How does an antibody hold a surface that mixes greasy patches with charges of both signs? On our target, phosphopantetheine adenylyltransferase from Acidimicrobiia, a helix presents a phenylalanine among acidic side chains, while the neighbouring strands mix valines with lysine, arginine and glutamate. Covering the carbon means accommodating those charges too.

Here is the target: MVKVLYPGSFDPVHNGHMEVCATTSRLFDRVVVAVMRNPQKSNPFFTDDERFEMLTEACAHLTNVEVVQFGELVVDLADRLDVDFIVKGLRGAADFESELQMAQMNRSVSGVETLFLPSNAENAFIASKYIRDITRFGTDCSHLVPEAVALRLREKMPK

And here is our starting antibody Fv: VH: QVQLQESGPGLVKPSQTLSLSCTVSGGSDPFSGYYWSWIRQYPGKGLEWIGYIYTPRLTVYNPSLKSRITISQHTSENQFSLKLNSVTVADTAVYYCARKSVETPIFAGFDIWGQGTMVTVSS VL: QSVLTQPPSASGSPGQSVTISCTGTSSDGGDKQFFSWYQHHPGKAPKLIISENSKRASGVPDRFSGSKSGNTASLTVSGLQAEDEAEYYCSSVAEDNVWVFGGGTKLTVL

This is the structural model for those sequences.
Amino acid sequence: MVKVLYPGSFDPVHNGHMEVCATTSRLFDRVVVAVMRNPQKSNPFFTDDERFEMLTEACAHLTNVEVVQFGELVVDLADRLDVDFIVKGLRGAADFESELQMAQMNRSVSGVETLFLPSNAENAFIASKYIRDITRFGTDCSHLVPEAVALRLREKMPK
Amino acid sequence: QVQLQESGPGLVKPSQTLSLSCTVSGGSDPFSGYYWSWIRQYPGKGLEWIGYIYTPRLTVYNPSLKSRITISQHTSENQFSLKLNSVTVADTAVYYCARKSVETPIFAGFDIWGQGTMVTVSS
Amino acid sequence: QSVLTQPPSASGSPGQSVTISCTGTSSDGGDKQFFSWYQHHPGKAPKLIISENSKRASGVPDRFSGSKSGNTASLTVSGLQAEDEAEYYCSSVAEDNVWVFGGGTKLTVL
Repeated sequence: MVKVLYPGSFDPVHNGHMEVCATTSRLFDRVVVAVMRNPQKSNPFFTDDERFEMLTEACAHLTNVEVVQFGELVVDLADRLDVDFIVKGLRGAADFESELQMAQMNRSVSGVETLFLPSNAENAFIASKYIRDITRFGTDCSHLVPEAVALRLREKMPK
Repeated sequence: QVQLQESGPGLVKPSQTLSLSCTVSGGSDPFSGYYWSWIRQYPGKGLEWIGYIYTPRLTVYNPSLKSRITISQHTSENQFSLKLNSVTVADTAVYYCARKSVETPIFAGFDIWGQGTMVTVSS
Repeated sequence: QSVLTQPPSASGSPGQSVTISCTGTSSDGGDKQFFSWYQHHPGKAPKLIISENSKRASGVPDRFSGSKSGNTASLTVSGLQAEDEAEYYCSSVAEDNVWVFGGGTKLTVL
């Protein structure tokens, strides 16, 4: 049985993330998708609760996927959950360099290995920051996110 | 040192609504980060899970009871509640509240329970 | 329909080992099924002993151990002590994220 960890901020979860979730669900026996808490008390666009809700609803159709929250180092979470690998999605060259450095650090500190999944071109451009920025300016991007997210984005739109 | 305490009436008449609350105390922020659940134990029999709440949008009920249950949270008071409509004698049980961390998989057990409160449904 | 079957009673002498079984049906997910165990002394709150088949909960003595084979979970209590006399319940999560519990086993320390 192979269990993997897919960590991220998911602020919000979008179709690029869901592609990685779906692919990971097909390839491995169990998947833990882990939402990182924001320890800073700034005014986040979505709260920890909202991000957890949206991700849980978005993943509900994937029977071997579990959603958890965490507020610790990814390597400590990986150890606590007894996962075999960390999974990360790759959208482009800039993502690769930063993710490779993190994967090497994680291996050095704990021995946990990281697997990378490339994004399909149709989803590679999607970024949570851009979704948040577009929504703040009142433009609809509901086609780039799961339905649970689209509903909550409409609540954040300027009136 | 987190503690859960159930409260509510010990006796309810048939067809009425059973209302219970659970108060969470201890620690610095005892309510945050948990699924809050109700579980009941029939006289001389096993346990039955009723449902849980994380937020109003993330609330799940046992299908056998779903039409009669409402679980609500009152976060400013560190409380959550159970309402069970149209009770019958079959709803006589000890009712427990319990919690489960969002940091563990859904099938990890309920790590802290209340002591339970007996509810009798009788004319 | 998920059903968890436990023996109604078990017993052992101080210092011995006792194993309590908990059997689900094949409709309960088989290989992917995860079991938890609770200890319940009359008049007290139930206490989580084992989660995820074999992980001891915080503060639970090493003499409590859990395992799973197929759709059968086992709780083993070694080095029995008088305080281990209690009711023990297994639990799992069914297909629709519904928790189910076994009927309980009354453990008597002779």

Antibody residues are marked HC for heavy chain or LC for light chain and numbered sequentially along each; unmarked residues belong to the target. Each candidate is compared with the template, the best design so far. All the structures and binding effects I describe are computed, not measured in a laboratory.

## Candidate 1

HC Tyr54Thr + LC Lys32Arg is predicted to disfavor binding. In CDR-H2, HC Tyr54 rests against Asp49 and Phe52 and hydrogen-bonds to Asp49 and Gln69; threonine keeps only the Phe52 contact. The CDR-L1 arginine meanwhile brings its positive charge close to Arg30, which the lysine only grazes. Either mutation could be responsible, and we keep the template.

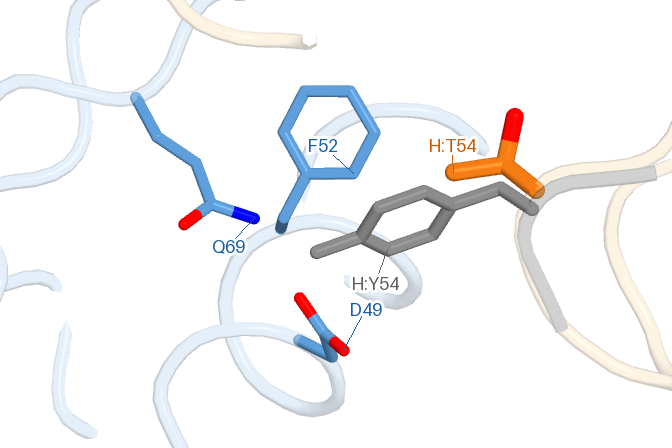
HC Tyr54Thr beside Asp49, Phe52 and Gln69, with the old side chain gray, the new one orange and target residues blue. These views use one predicted model apiece and draw its polar contacts as dashes; a bond that most other predictions lack is treated as absent in the text.

## Candidate 2

With HC Tyr54Ser alone, the predicted grip loosens sharply. Serine loses both hydrogen bonds and hardly reaches Phe52. This isolates the position, and suggests that it needs the tyrosine's combination of broad ring and distant hydroxyl.

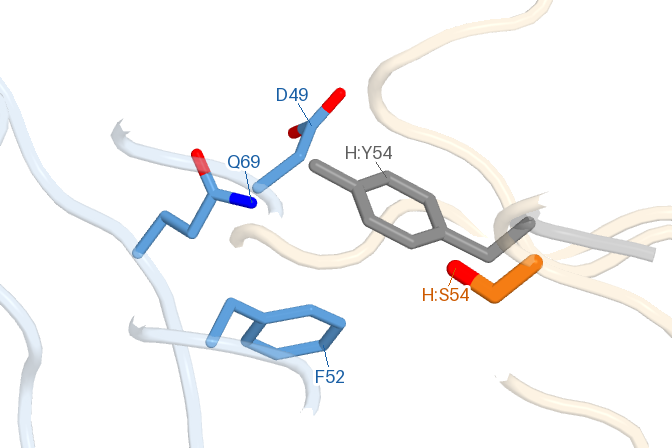
HC Tyr54Ser with Asp49, Phe52 and Gln69.

## Candidate 3

For HC Val102Thr + HC Pro105Tyr, both in CDR-H3, predicted affinity goes up. Threonine, shaped much like valine, preserves the Phe52 contact and the backbone pairing with Gln69, and adds another hydrogen bond to Gln69. Where proline merely brushes the target, tyrosine lies against Val32, Glu66 and Leu81 and bonds to the Leu81 backbone. We cannot divide the credit, and both enter the template.

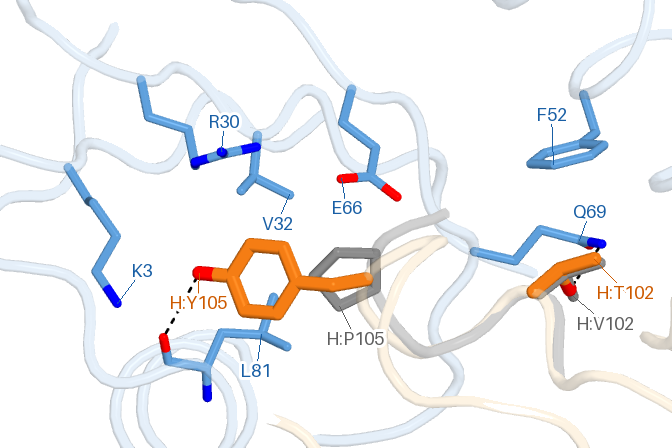
HC Val102Thr + HC Pro105Tyr with Val32, Phe52, Glu66, Gln69 and Leu81.

## Candidate 4

HC Thr102Arg + HC Glu103Gln is classed by the prediction as strongly affinity-reducing. No reliable pose emerges, so we can only reason from the template. Arginine may be too long for the space by Phe52 and Gln69, and glutamine lacks the charge that pairs HC Glu103 with Arg37.

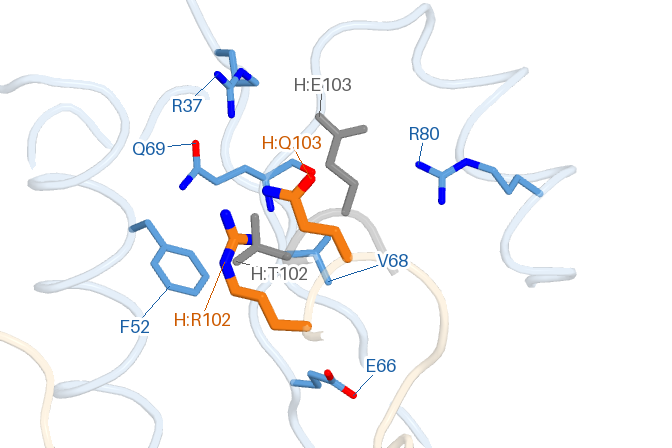
HC Thr102Arg + HC Glu103Gln with Arg37, Phe52, Gln69 and Arg80.

## Candidate 5

HC Tyr54Phe + HC Phe107Thr probably leaves the antibody binding much less tightly, according to the model. Phenylalanine at HC 54 still meets Phe52, along with Glu53 and Thr56, but has no hydroxyl for Asp49 or Gln69. In CDR-H3, threonine gives up the old ring's contact with Arg30. The pose shifts, and HC Thr55 trades its hydrogen bond to Glu53 for one to Glu57. Both mutations may contribute.

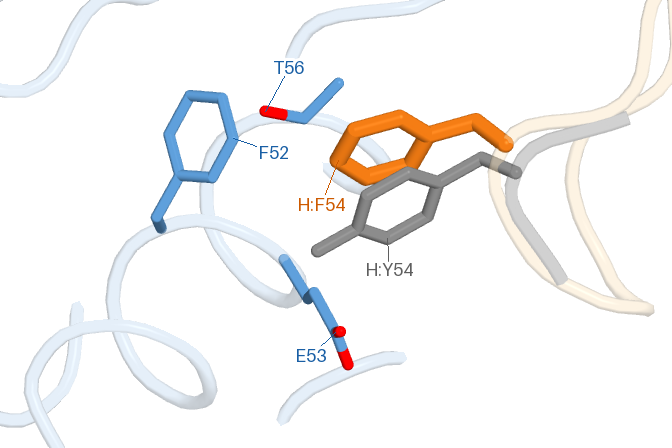
HC Tyr54Phe with Phe52, Glu53 and Thr56, the old binder laid onto the new pose.

## Candidate 6

Next we evaluate HC Thr55Ser + HC Glu103Arg + HC Tyr105Ala, which hurts predicted binding. Serine keeps the hydrogen bond to Glu53 but sheds threonine's packing. Arginine turns the salt bridge with Arg37 into a meeting of like charges, and alanine largely vacates the patch around Val32 and Leu81. The pose moves, and we discard all three.

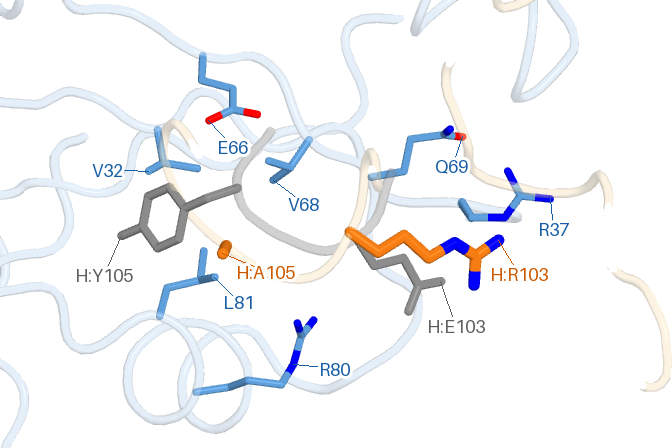
HC Glu103Arg + HC Tyr105Ala with Val32, Arg37, Glu66, Arg80 and Leu81.

## Candidate 7

LC Val93Arg, in CDR-L3, is predicted to favor binding. Valine has no lasting contact, whereas arginine reaches the backbone of Thr63 and Val65 with hydrogen bonds and forms a salt bridge with Glu66. The antibody resettles: HC Lys100 also pairs with Glu66, HC Ile106 meets Leu81, and HC Phe107 meets Val32. These gains apparently outweigh losing the hold of HC Tyr54 on Asp49 and the backbone pairing of HC Thr102. This becomes the template.

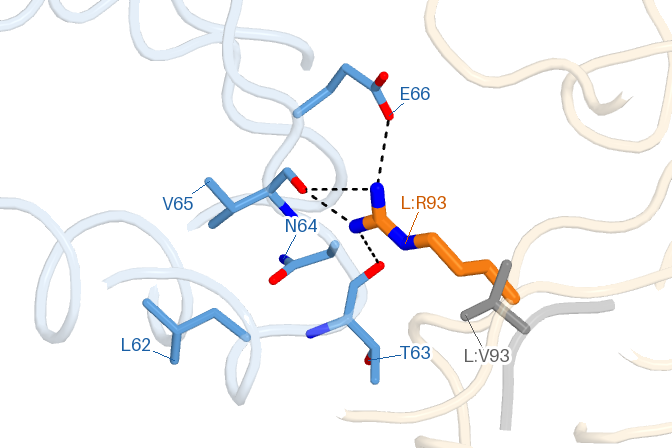
LC Val93Arg with Thr63, Val65 and Glu66, the old binder laid onto the new pose.

## Candidate 8

With HC Tyr35Ile + HC Thr104Ile + LC Asn53Asp, the modelled grip tightens. In CDR-L2, aspartate makes a salt bridge with Arg30, which asparagine scarcely touches. HC Ile104 gains a hydrogen bond to Arg80, though through its own backbone, so the side chain's role is unclear. HC Ile35, in CDR-H1, surrenders the tyrosine's contact with Phe52, while HC Tyr54 recovers Asp49. The salt bridge is a tempting explanation, but it is not isolated. All three carry forward.

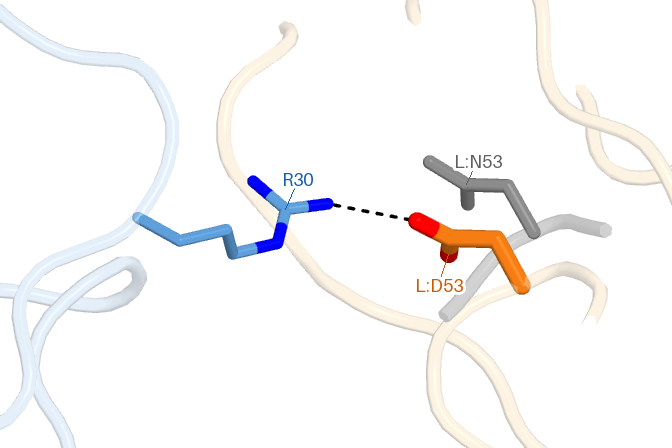
LC Asn53Asp with Arg30.

## Candidate 9

For HC Thr59Ile + LC Glu95Lys, predicted affinity stays about flat. HC 59 makes no sustained contact either way, and at LC 95 a glancing approach becomes packing against Thr63. Neither charge has a salt-bridge partner on the target, which may explain why the reversal is tolerated. The template stands.

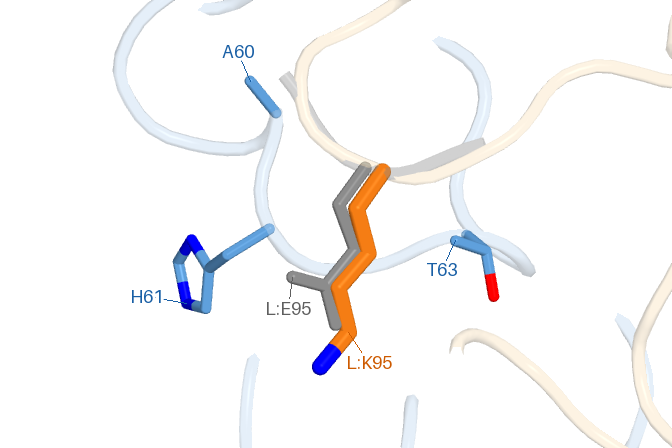
LC Glu95Lys with Ala60, His61 and Thr63.

## Candidate 10

The prediction puts HC Phe107Met + LC Asn97Ile in the strongly affinity-reducing class. By now HC Phe107 nestles among Lys3, Arg30, Val32, Asn64, Val65 and Glu66; flexible methionine holds none of them, and neighbouring CDR-H3 contacts slip too. LC Ile97 still touches Ala60 but cannot make asparagine's hydrogen bond to the Thr56 backbone. I suspect the lost ring matters more, though this pair cannot prove it.

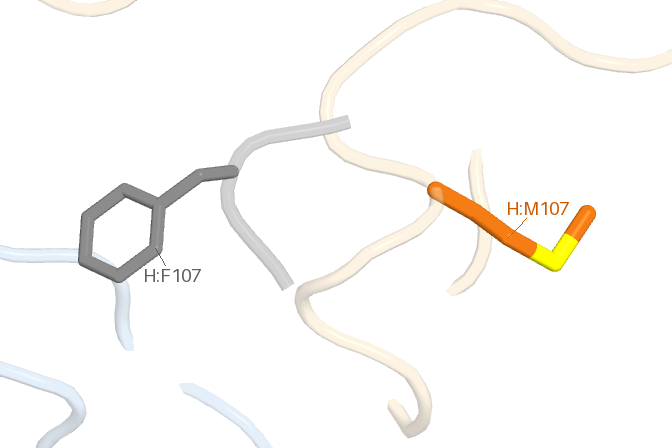
HC Phe107Met, the old binder laid onto the new pose, with no target residue near enough to draw.

## Candidate 11

HC Tyr54Trp + LC Asp28Asn likely leaves the antibody binding less tightly, as computed. LC 28, in CDR-L1, only skims Thr63 before and after. Tryptophan keeps Phe52 but loses the hydrogen bonds to Asp49 and Gln69, and HC Thr55 loses its packing on the helix. Aromatic bulk alone seems an inadequate substitute for tyrosine.

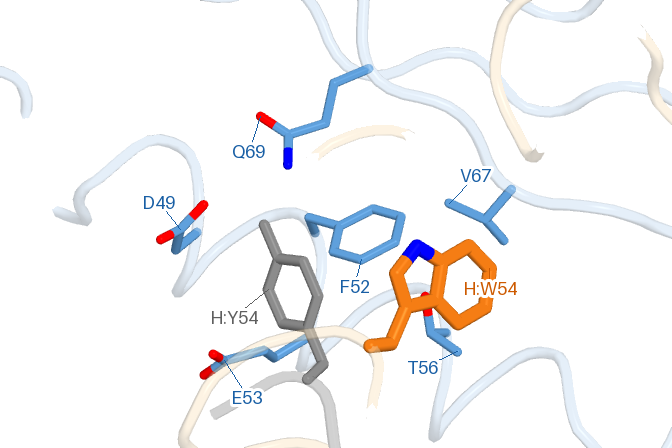
HC Tyr54Trp with Asp49, Phe52, Glu53 and Gln69.

## Candidate 12

Evaluated alone, LC Phe34Asp hurts modelled binding. This CDR-L1 phenylalanine lightly touches Arg30, Thr63 and Glu66, and aspartate actually gains a salt bridge with Arg30, so the contacts do not readily explain the result. Perhaps the ring supports nearby loops, or another acid adds too little to repay its loss of water when LC Asp53 already serves Arg30.

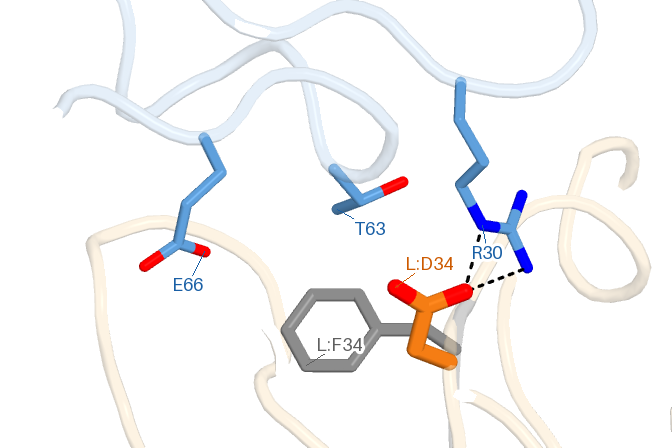
LC Phe34Asp with Arg30, Thr63 and Glu66.

## Candidate 13

HC Leu58Asn + HC Phe107Trp + LC Asp28Tyr is expected to disfavor binding heavily. In CDR-H2, polar asparagine withdraws from the surface that leucine covers on Phe52, Glu53 and Thr56. Tryptophan stays against Arg30, Val32 and Glu66 and adds Val31, but loses Lys3, Asn64, Val65 and the backbone hydrogen bond to Glu66. The tyrosine's new contact with His61 evidently cannot compensate.

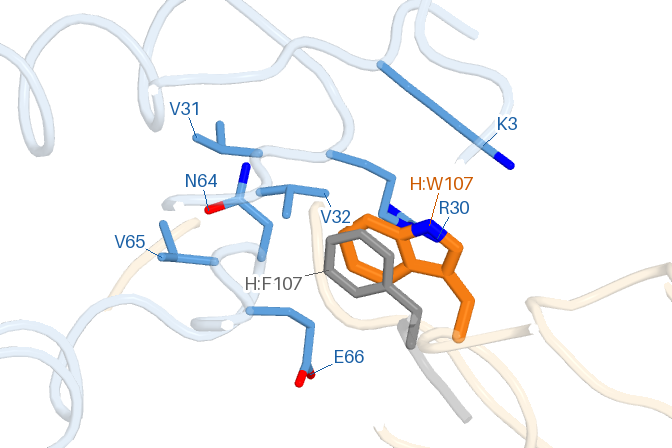
HC Phe107Trp with Lys3, Arg30, Val32, Asn64, Val65 and Glu66.

## Candidate 14

With HC Thr55Gln + LC Asp53Lys + LC Arg93Tyr, the predicted grip loosens drastically, and the model finds no dependable pose. Judging from the template, lysine would confront Arg30 with a like charge, tyrosine would replace the arginine bonded to the Val65 backbone, and glutamine might crowd Asp49 and Glu53. We cannot separate these effects.

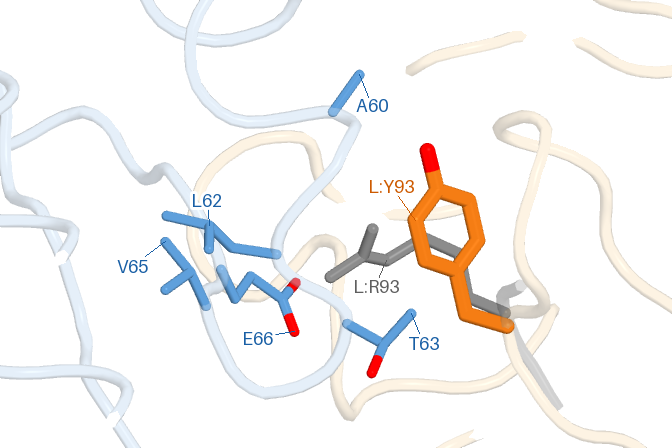
LC Arg93Tyr with Thr63, Val65 and Glu66, the variant laid onto the template's pose.

## What the target asks for

The best design is candidate 8, predicted to bind far better than the start, with a confidently modelled interface. It carries HC Tyr35Ile + HC Val102Thr + HC Thr104Ile + HC Pro105Tyr + LC Asn53Asp + LC Val93Arg.

Its sequence is: VH: QVQLQESGPGLVKPSQTLSLSCTVSGGSDPFSGYIWSWIRQYPGKGLEWIGYIYTPRLTVYNPSLKSRITISQHTSENQFSLKLNSVTVADTAVYYCARKSTEIYIFAGFDIWGQGTMVTVSS VL: QSVLTQPPSASGSPGQSVTISCTGTSSDGGDKQFFSWYQHHPGKAPKLIISEDSKRASGVPDRFSGSKSGNTASLTVSGLQAEDEAEYYCSSRAEDNVWVFGGGTKLTVL

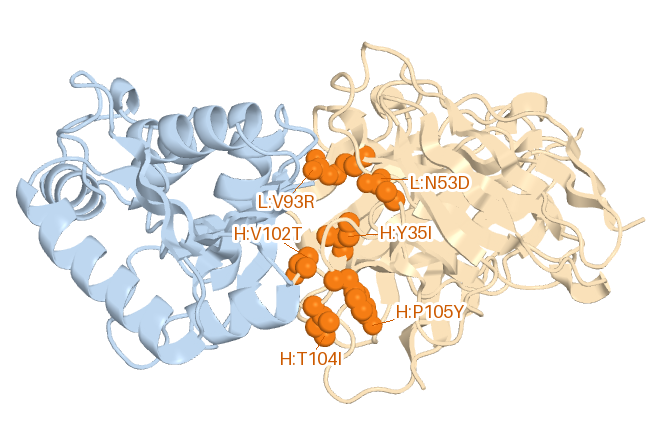
The final complex, target pale blue and antibody pale orange, with side chains that differ from the start as orange spheres.

On the helix around Phe52, the predictions favor tyrosine at HC 54, with its ring for packing and its hydroxyl for Asp49 and Gln69. They keep threonine at HC 55 for Glu53, leucine at HC 58, and compact threonine at HC 102 beside Gln69. Across the strands, they favor hydrophobic cover from HC Ile106 and HC Phe107. HC Tyr105 is retained, although its early contacts are not evident in the final pose.

Around these patches, they favor matched charges: HC Glu103 for Arg37, LC Asp53 for Arg30 and HC Lys100 for Glu66. LC 93 suits a long hydrogen-bond donor, arginine, whose bond to the Val65 backbone persists even when its salt bridge does not.

The predictions discourage shrinking HC Tyr54 and, on evidence from combined mutations, swapping its ring, replacing HC Phe107, or adding positive charge beside Arg30 or Arg37. They also favor keeping LC Phe34, where a new salt bridge does not make up for the ring it replaces.